The target is a carrier domain-containing protein from Actinomycetes, possibly just one domain of it, with this sequence: MNHDQAKAFVRQAVQRVVPDADFTGLDPGVSLRDTFELDSLDFLEFVEALAELSGTELTEDDYPVLDTWDGCAARLVAEASTSTQGRSG

The starting design is an 88-residue minibinder: SAEARVSFRRLLRANPGADPAEAEEAKERVLEGLGPETARLFIRDAERLVERLERMRAEARSEEERRRLEALIEIAEGFLEELRRRAQ

Folding the sequences together gives this model.
Amino acid sequence: MNHDQAKAFVRQAVQRVVPDADFTGLDPGVSLRDTFELDSLDFLEFVEALAELSGTELTEDDYPVLDTWDGCAARLVAEASTSTQGRSG
Amino acid sequence: SAEARVSFRRLLRANPGADPAEAEEAKERVLEGLGPETARLFIRDAERLVERLERMRAEARSEEERRRLEALIEIAEGFLEELRRRAQ
Repeated sequence: MNHDQAKAFVRQAVQRVVPDADFTGLDPGVSLRDTFELDSLDFLEFVEALAELSGTELTEDDYPVLDTWDGCAARLVAEASTSTQGRSG
Repeated sequence: SAEARVSFRRLLRANPGADPAEAEEAKERVLEGLGPETARLFIRDAERLVERLERMRAEARSEEERRRLEALIEIAEGFLEELRRRAQ
């Protein structure tokens, strides 16, 4: 999984929670939670959708870096290389 | 976690008709194994829950409804205090 693929998963995960979320021209360094007004339940659904779409195992220790579009994508790229071994959480 | 999310959603849906025993159970389930990052995530919504329940109590139309809301408010306030403690 490369960075562009990871960014697409992040967009798709946000859109599962906010179907009308528009990423056109969005600065990848801004807060997704603030931009799309995700409450805590929305964020948890987002993280679950992101994990499901990307095949990445995410835990609460990841929440601080799961803030921006780029931050989420970077986390997926880092984890995907270790997940190819079929490890379970 | 999925279970924490379901339990928290039940707590956030608390209203004049909600059973305080169910709200207390939801609080307990959310707090099981709750880490500081998830606790920090929940604080703002827990604050809004307390405010919403307080507004509903102010508009309560019966003594029974008021008492139920008072029980729910105490549960939500206890939840908020616990979240703040765990977030630090």

The site is largely helical. Target S40, L41, F43, L44 and Y63 form a mostly nonpolar patch, bordered by P64 and the acidic E45, E48 and E60. The binder meets it with helices 1 and 3. Every structure here, and every gain, loss or lack of change, is a computational estimate rather than a measurement. Each variant is built on and compared with the working design, the best so far.

The first variant, T38F/F42R/D45E, is predicted to be harmful. In helix 3, binder T38 hydrogen-bonds to target E60, F42 rests on target S40 and L44, and D45 hydrogen-bonds to target S40. The variant cannot be placed reliably, so its contacts are unknown. Losing a hydroxyl and bringing a charge to nonpolar surface are both plausible costs.

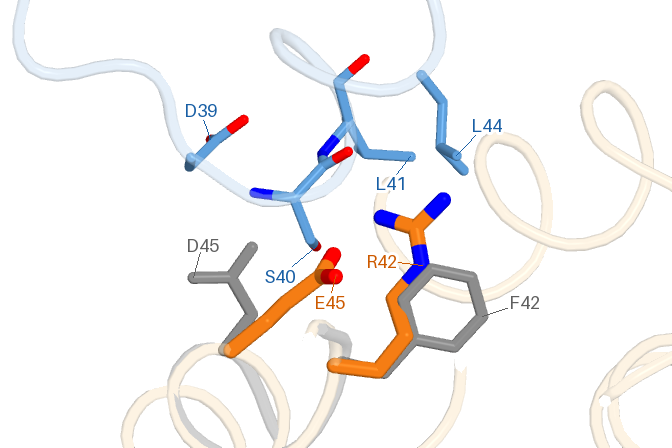
D45E and F42R overlaid on the earlier pose, with old side chains gray, new ones orange, and target D39, S40, L41 and L44 blue. Here and below, any dashes link polar atoms that lie close in one sampled model; a bond that most other predictions lack is treated as absent in the text.

A4L/R9L, in helix 1, is predicted to be helpful. Binder position 4 makes no lasting contact before or after, while L9 lies against target L41 as arginine did. Binder R5 gains a salt bridge to target E45 and leaves target L44. Neither swap can be credited alone, and both enter the working design.

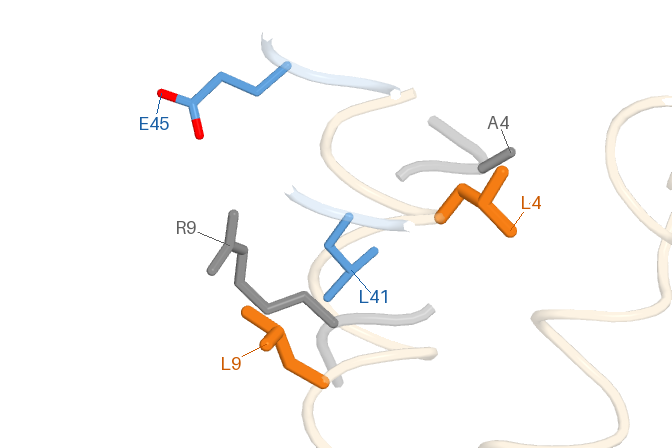
R9L and A4L, with target L41 and E45.

R29E/D45P is predicted to be very harmful. Binder R29, in helix 2, has no steady target partner, whereas D45 hydrogen-bonds to target S40 while sitting near the like-charged target D39. Proline cannot keep that bonding and can strain a helix, but without a dependable model of the complex, the cause in this background stays open.

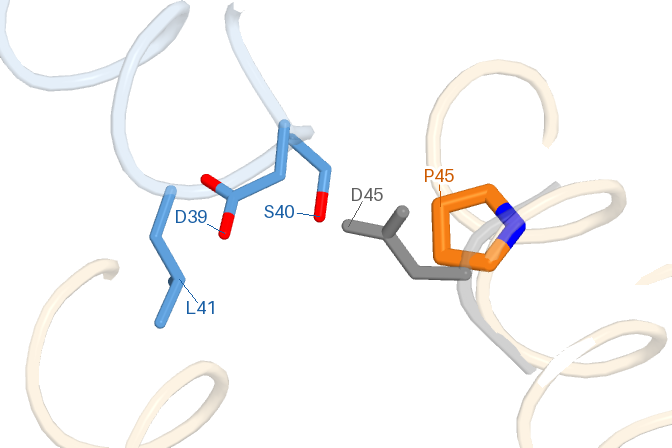
D45P superimposed on the earlier pose, beside target D39, S40 and L41.

The prediction for S1D/R44N is harmful, with no settled binding position. Binder S1 has no regular contact, but R44 forms a salt bridge with target D34, which the shorter, neutral asparagine could not preserve.

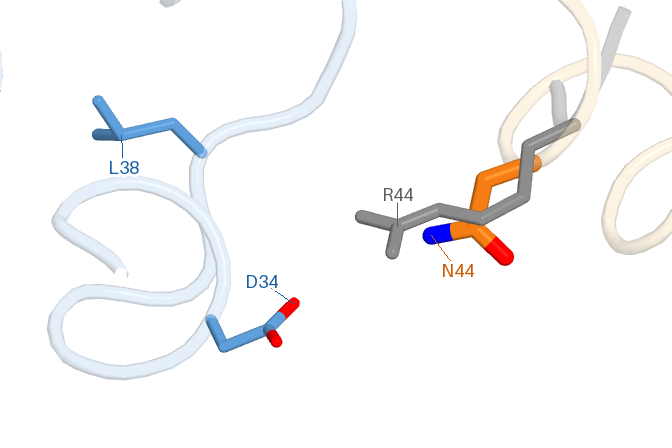
R44N, with target D34 and L38.

F42Y/D45E comes out as very harmful in the prediction. It adds a hydroxyl to the binder ring lying on target S40 and L44, and lengthens the acid near target D39. Either might disturb the fit, though the new geometry is uncertain.

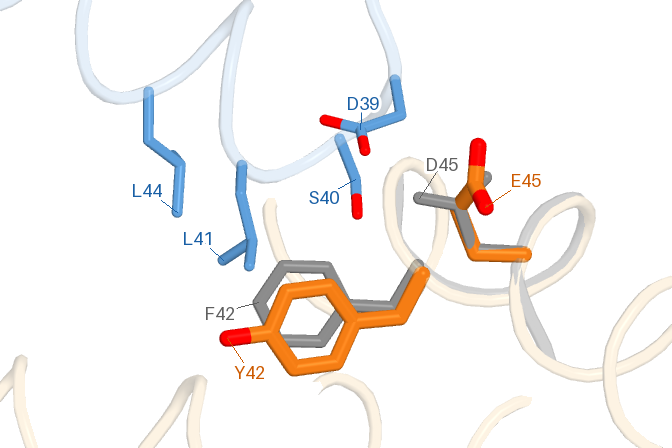
D45E and F42Y laid over the earlier pose, with target D39, S40, L41 and L44.

Next, F8Y/L9Y/E37S is predicted to be harmful. Binder F8 and L9 both touch target L41, and E37 lies along target E60 and P64. No clear arrangement emerges for the variant. The tyrosines may crowd the target leucine, and serine offers less packing surface than glutamate.

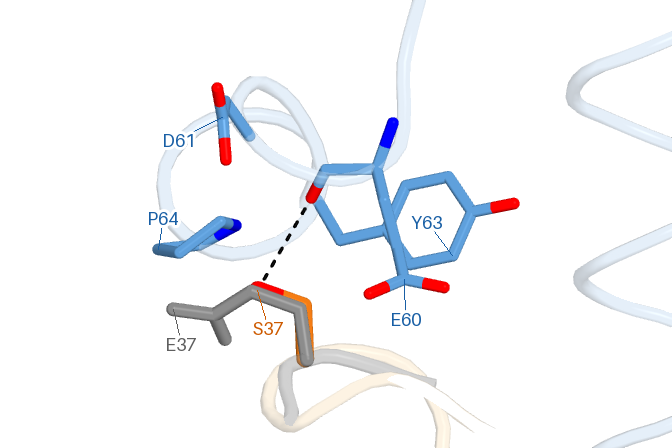
E37S, with target E60, D61, Y63 and P64.

R5E/R44I is also predicted to be harmful, and its placement is unresolved. Binder R5 and R44 pair with target E45 and D34, respectively. Neither replacement can form those salt bridges, and glutamate at position 5 would probably be repelled by the site's acidic edge.

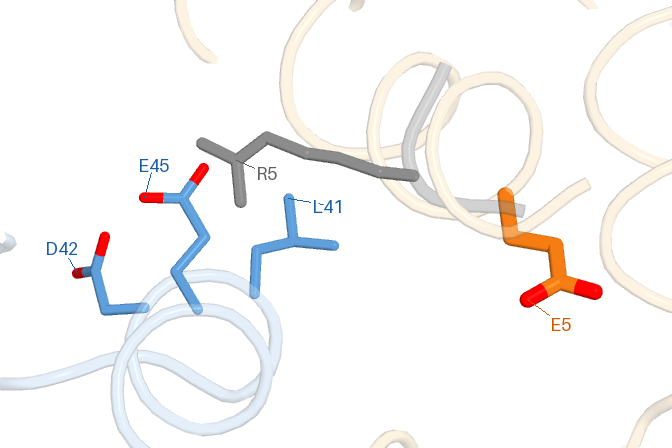
R5E, with target L41, D42 and E45.

For L41M/F42G/D45Y, the predicted effect is very harmful. Binder L41 nestles among target S40, F43, L44 and Y63, with binder F42 covering part of the same patch. Glycine removes the ring and tends to loosen helices, while methionine and tyrosine reshape the surface around it. Together they may dismantle the nonpolar core, and no reliable complex results.

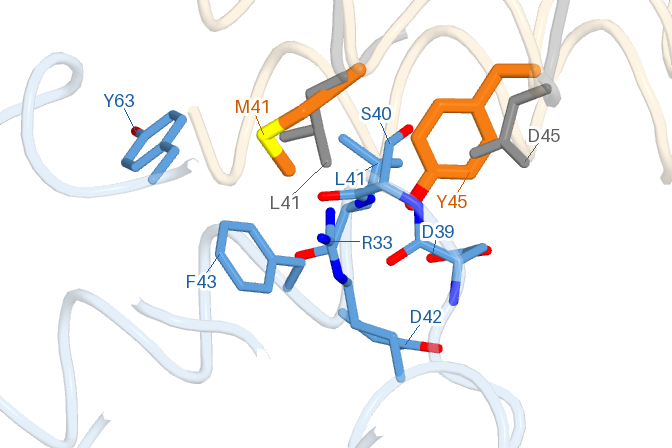
D45Y and L41M on the earlier pose, with target residues including D39, S40, F43 and Y63.

R5A/L9F is predicted to be very harmful, leaving the binder without a definite position. Alanine has neither the charge that binder R5 offers target E45 nor its reach toward target L41. Phenylalanine at binder position 9 may also fit that leucine poorly.

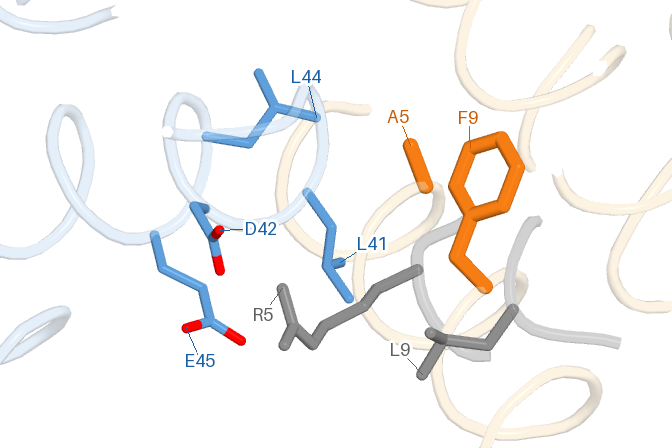
R5A and L9F, with target L41, D42, L44 and E45.

The pair R44Y/D45P is likewise predicted to be very harmful. It removes the binder side chains that bond to target D34 and S40. The new contacts cannot be established, so it is unclear how the cost divides between the swaps.

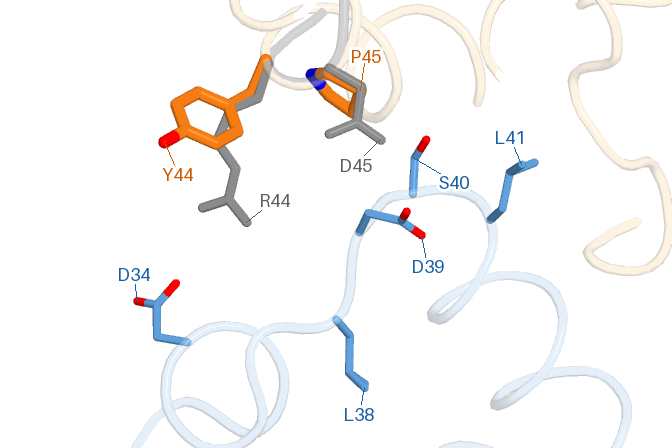
D45P and R44Y overlaid on the earlier pose, near target D34, D39 and S40.

L9R/A18S is predicted to be very helpful. The restored binder R9 touches target L41 just as leucine did, and loop position 18 has no steady contact in either form. Elsewhere, binder S1 gains a backbone hydrogen bond with target E48, and R5 trades its salt bridge to target E45 for packing against target L44 and E45. Binder R44 loses its bridge to target D34, and E37 its backbone bond with target E60. This mixed exchange does not readily explain so large a gain. The working design now differs from the start by A4L/A18S.

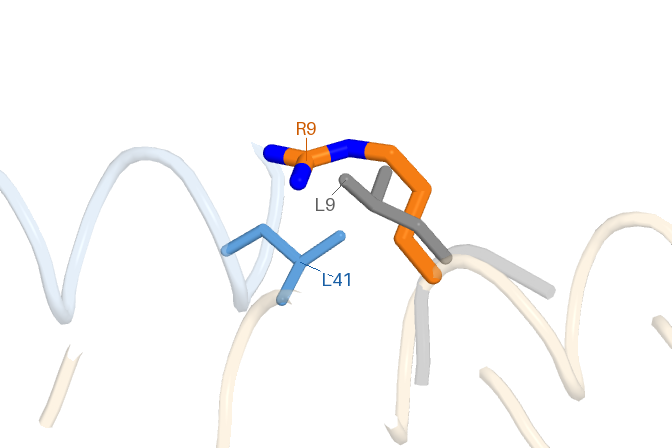
L9R, with target L41.

T38I/D45H is predicted to be very harmful and gives no trustworthy placement. Binder T38 and D45 hydrogen-bond to target E60 and S40, respectively. Isoleucine keeps threonine's branching but lacks its hydroxyl, as phenylalanine did earlier. That suggests the hydroxyl matters, although neither variant isolates it.

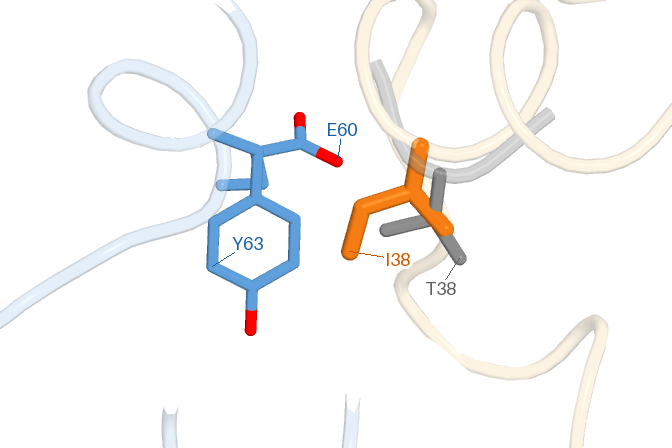
T38I, with target E60 and Y63.

A very harmful effect is predicted for G35K/P36Y/L41S, again with uncertain geometry. Binder G35 and P36 only graze target E60, but may shape the turn into helix 3. Serine at binder position 41 is probably too small and polar to replace leucine against target F43 and L44.

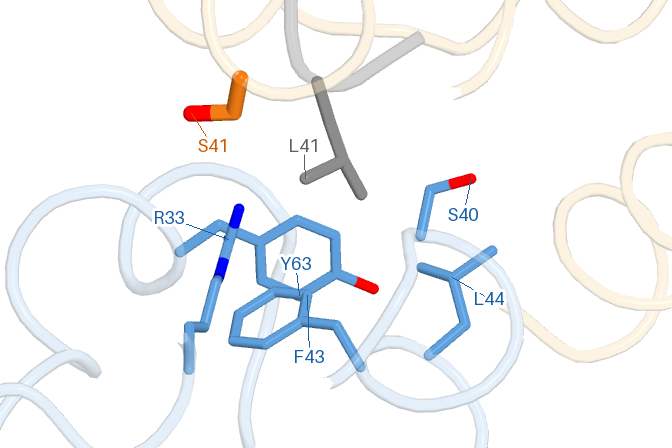
Binder L41S, with target R33, S40, F43, L44 and Y63.

F8L/E37K is predicted to be very harmful. Binder L8 keeps the contact with target L41 and adds target S40. K37 stays on target P64 but exchanges packing against target E60 for a salt bridge with target D61. Meanwhile, binder L41 loses its packing against target S40 and L44, binder R5 leaves target L41, and binder R44 approaches the like-charged target R33. A new salt bridge apparently does not make up for a disturbed core.

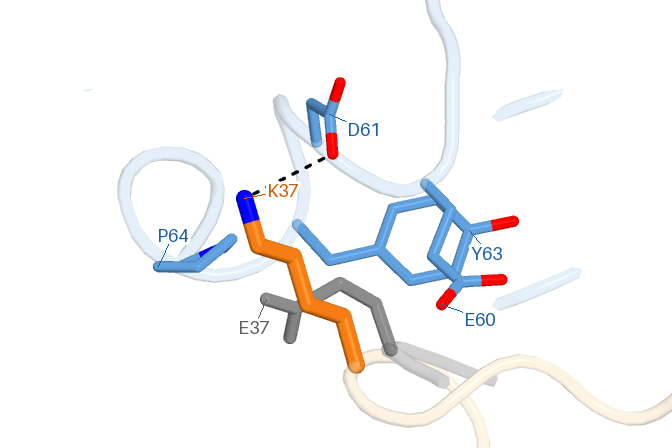
E37K, with target E60, D61, Y63 and P64.

G35Q/P36Y, too, is predicted to be very harmful. Where both original residues merely brushed target E60, Q35 now lies against target E60 and D61, and Y36 finds no steady partner. The binder shifts: despite some new contacts, its E37 comes off target E60 and P64, and its S1 loses the bond with target E48. Glycine and proline may therefore serve to position helix 3.

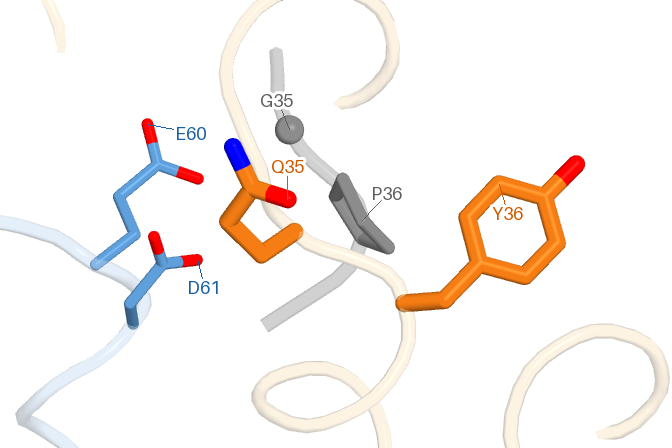
G35Q and P36Y, with target E60 and D61.

V6A/R29E/D45P is predicted to be helpful, and all three swaps join the working design. Binder positions 6 and 29 have no lasting target contact before or after. P45 only skims target S40, giving up aspartate's hydrogen bond, but binder F8 now also reaches target L44, and F42 reaches target L41. This broader aromatic packing may account for the gain. R29E/D45P was predicted to be very harmful earlier, in a binder differing only at positions 6, 9 and 18, so the same swaps can fare very differently in another background.

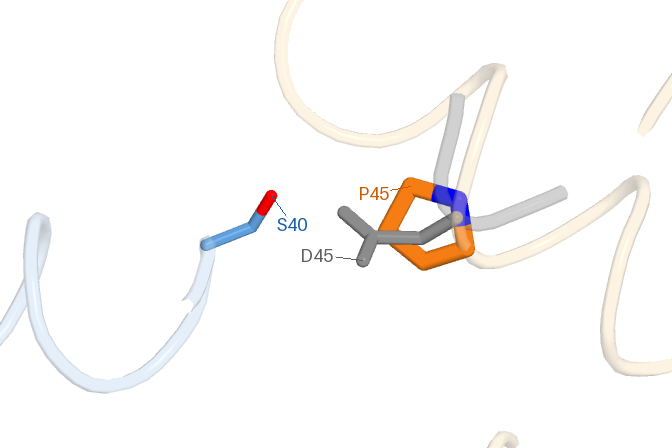
D45P, with target S40.

The variant R5L/L41S is predicted to be very harmful, and no convincing complex is found. Binder R5 stretches across target L41, L44 and E45 and pairs with target E48, a salt bridge leucine cannot make. Serine at binder position 41 again removes a central nonpolar side chain.

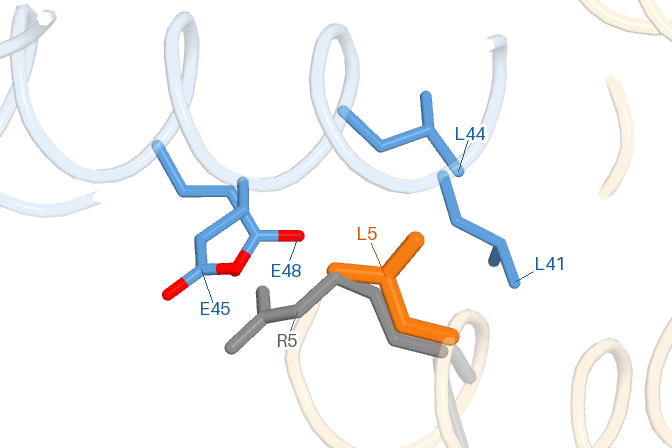
R5L superimposed on the earlier pose, with target L41, L44, E45 and E48.

With F8Y/L41V, the prediction is very harmful and the binding position unclear. Tyrosine adds a polar group where binder F8 meets target L41 and L44. Valine remains nonpolar but is shorter than leucine and less suited to helices, so it may fall short of target F43 and Y63. Either swap could be responsible.

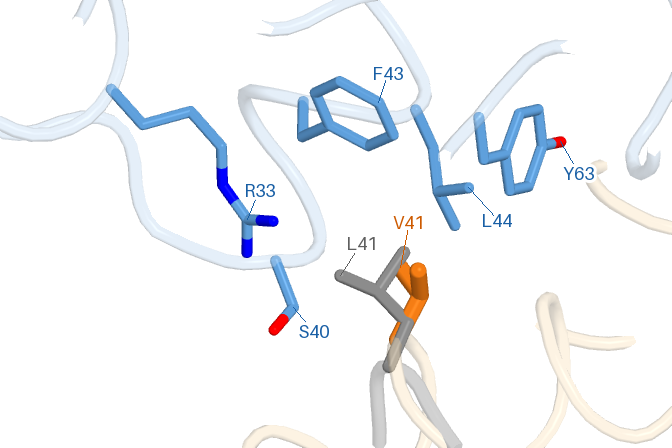
Binder L41V, with target R33, S40, F43, L44 and Y63.

The best design overall carries A4L/V6A/A18S/R29E/D45P. It is predicted to be far better than the start and has a confidently modelled interface: SAELRASFRRLLRANPGSDPAEAEEAKEEVLEGLGPETARLFIRPAERLVERLERMRAEARSEEERRRLEALIEIAEGFLEELRRRAQ

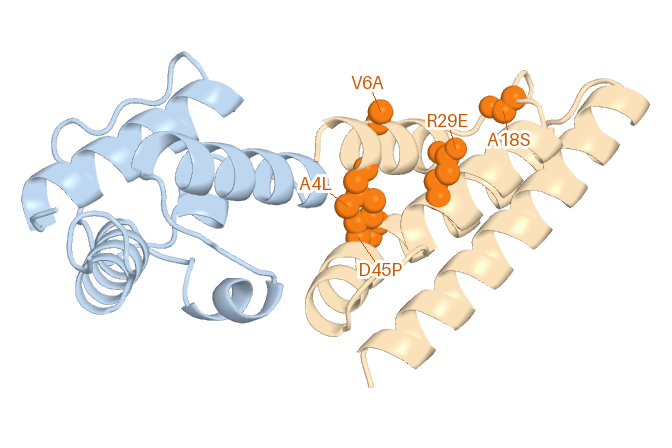
The final complex, with the target pale blue, the binder pale orange, and side chains that differ from the start as orange spheres.

Against this target, the predictions favor a nonpolar center: binder leucine 41 against target S40, F43, L44 and Y63, and binder phenylalanines 8 and 42 over target L41 and L44. On one flank they favor a long, positive binder R5 pairing with target E48, alongside a backbone hydrogen bond from binder S1. On the other they favor binder T38 hydrogen-bonding to target E60 and E37 lying along target E60 and P64, with binder G35 and P36 leading into the helix.

The predictions disfavor shrinking the central side chains or making them polar, removing the charge at binder position 5, replacing the threonine at 38 with a nonpolar residue, and enlarging the turn. Because the swaps came in groups, these preferences are inferences. Choices at binder positions 9 and 45 appear to depend on the surrounding sequence, and every predicted gain leaves the central side chains in place.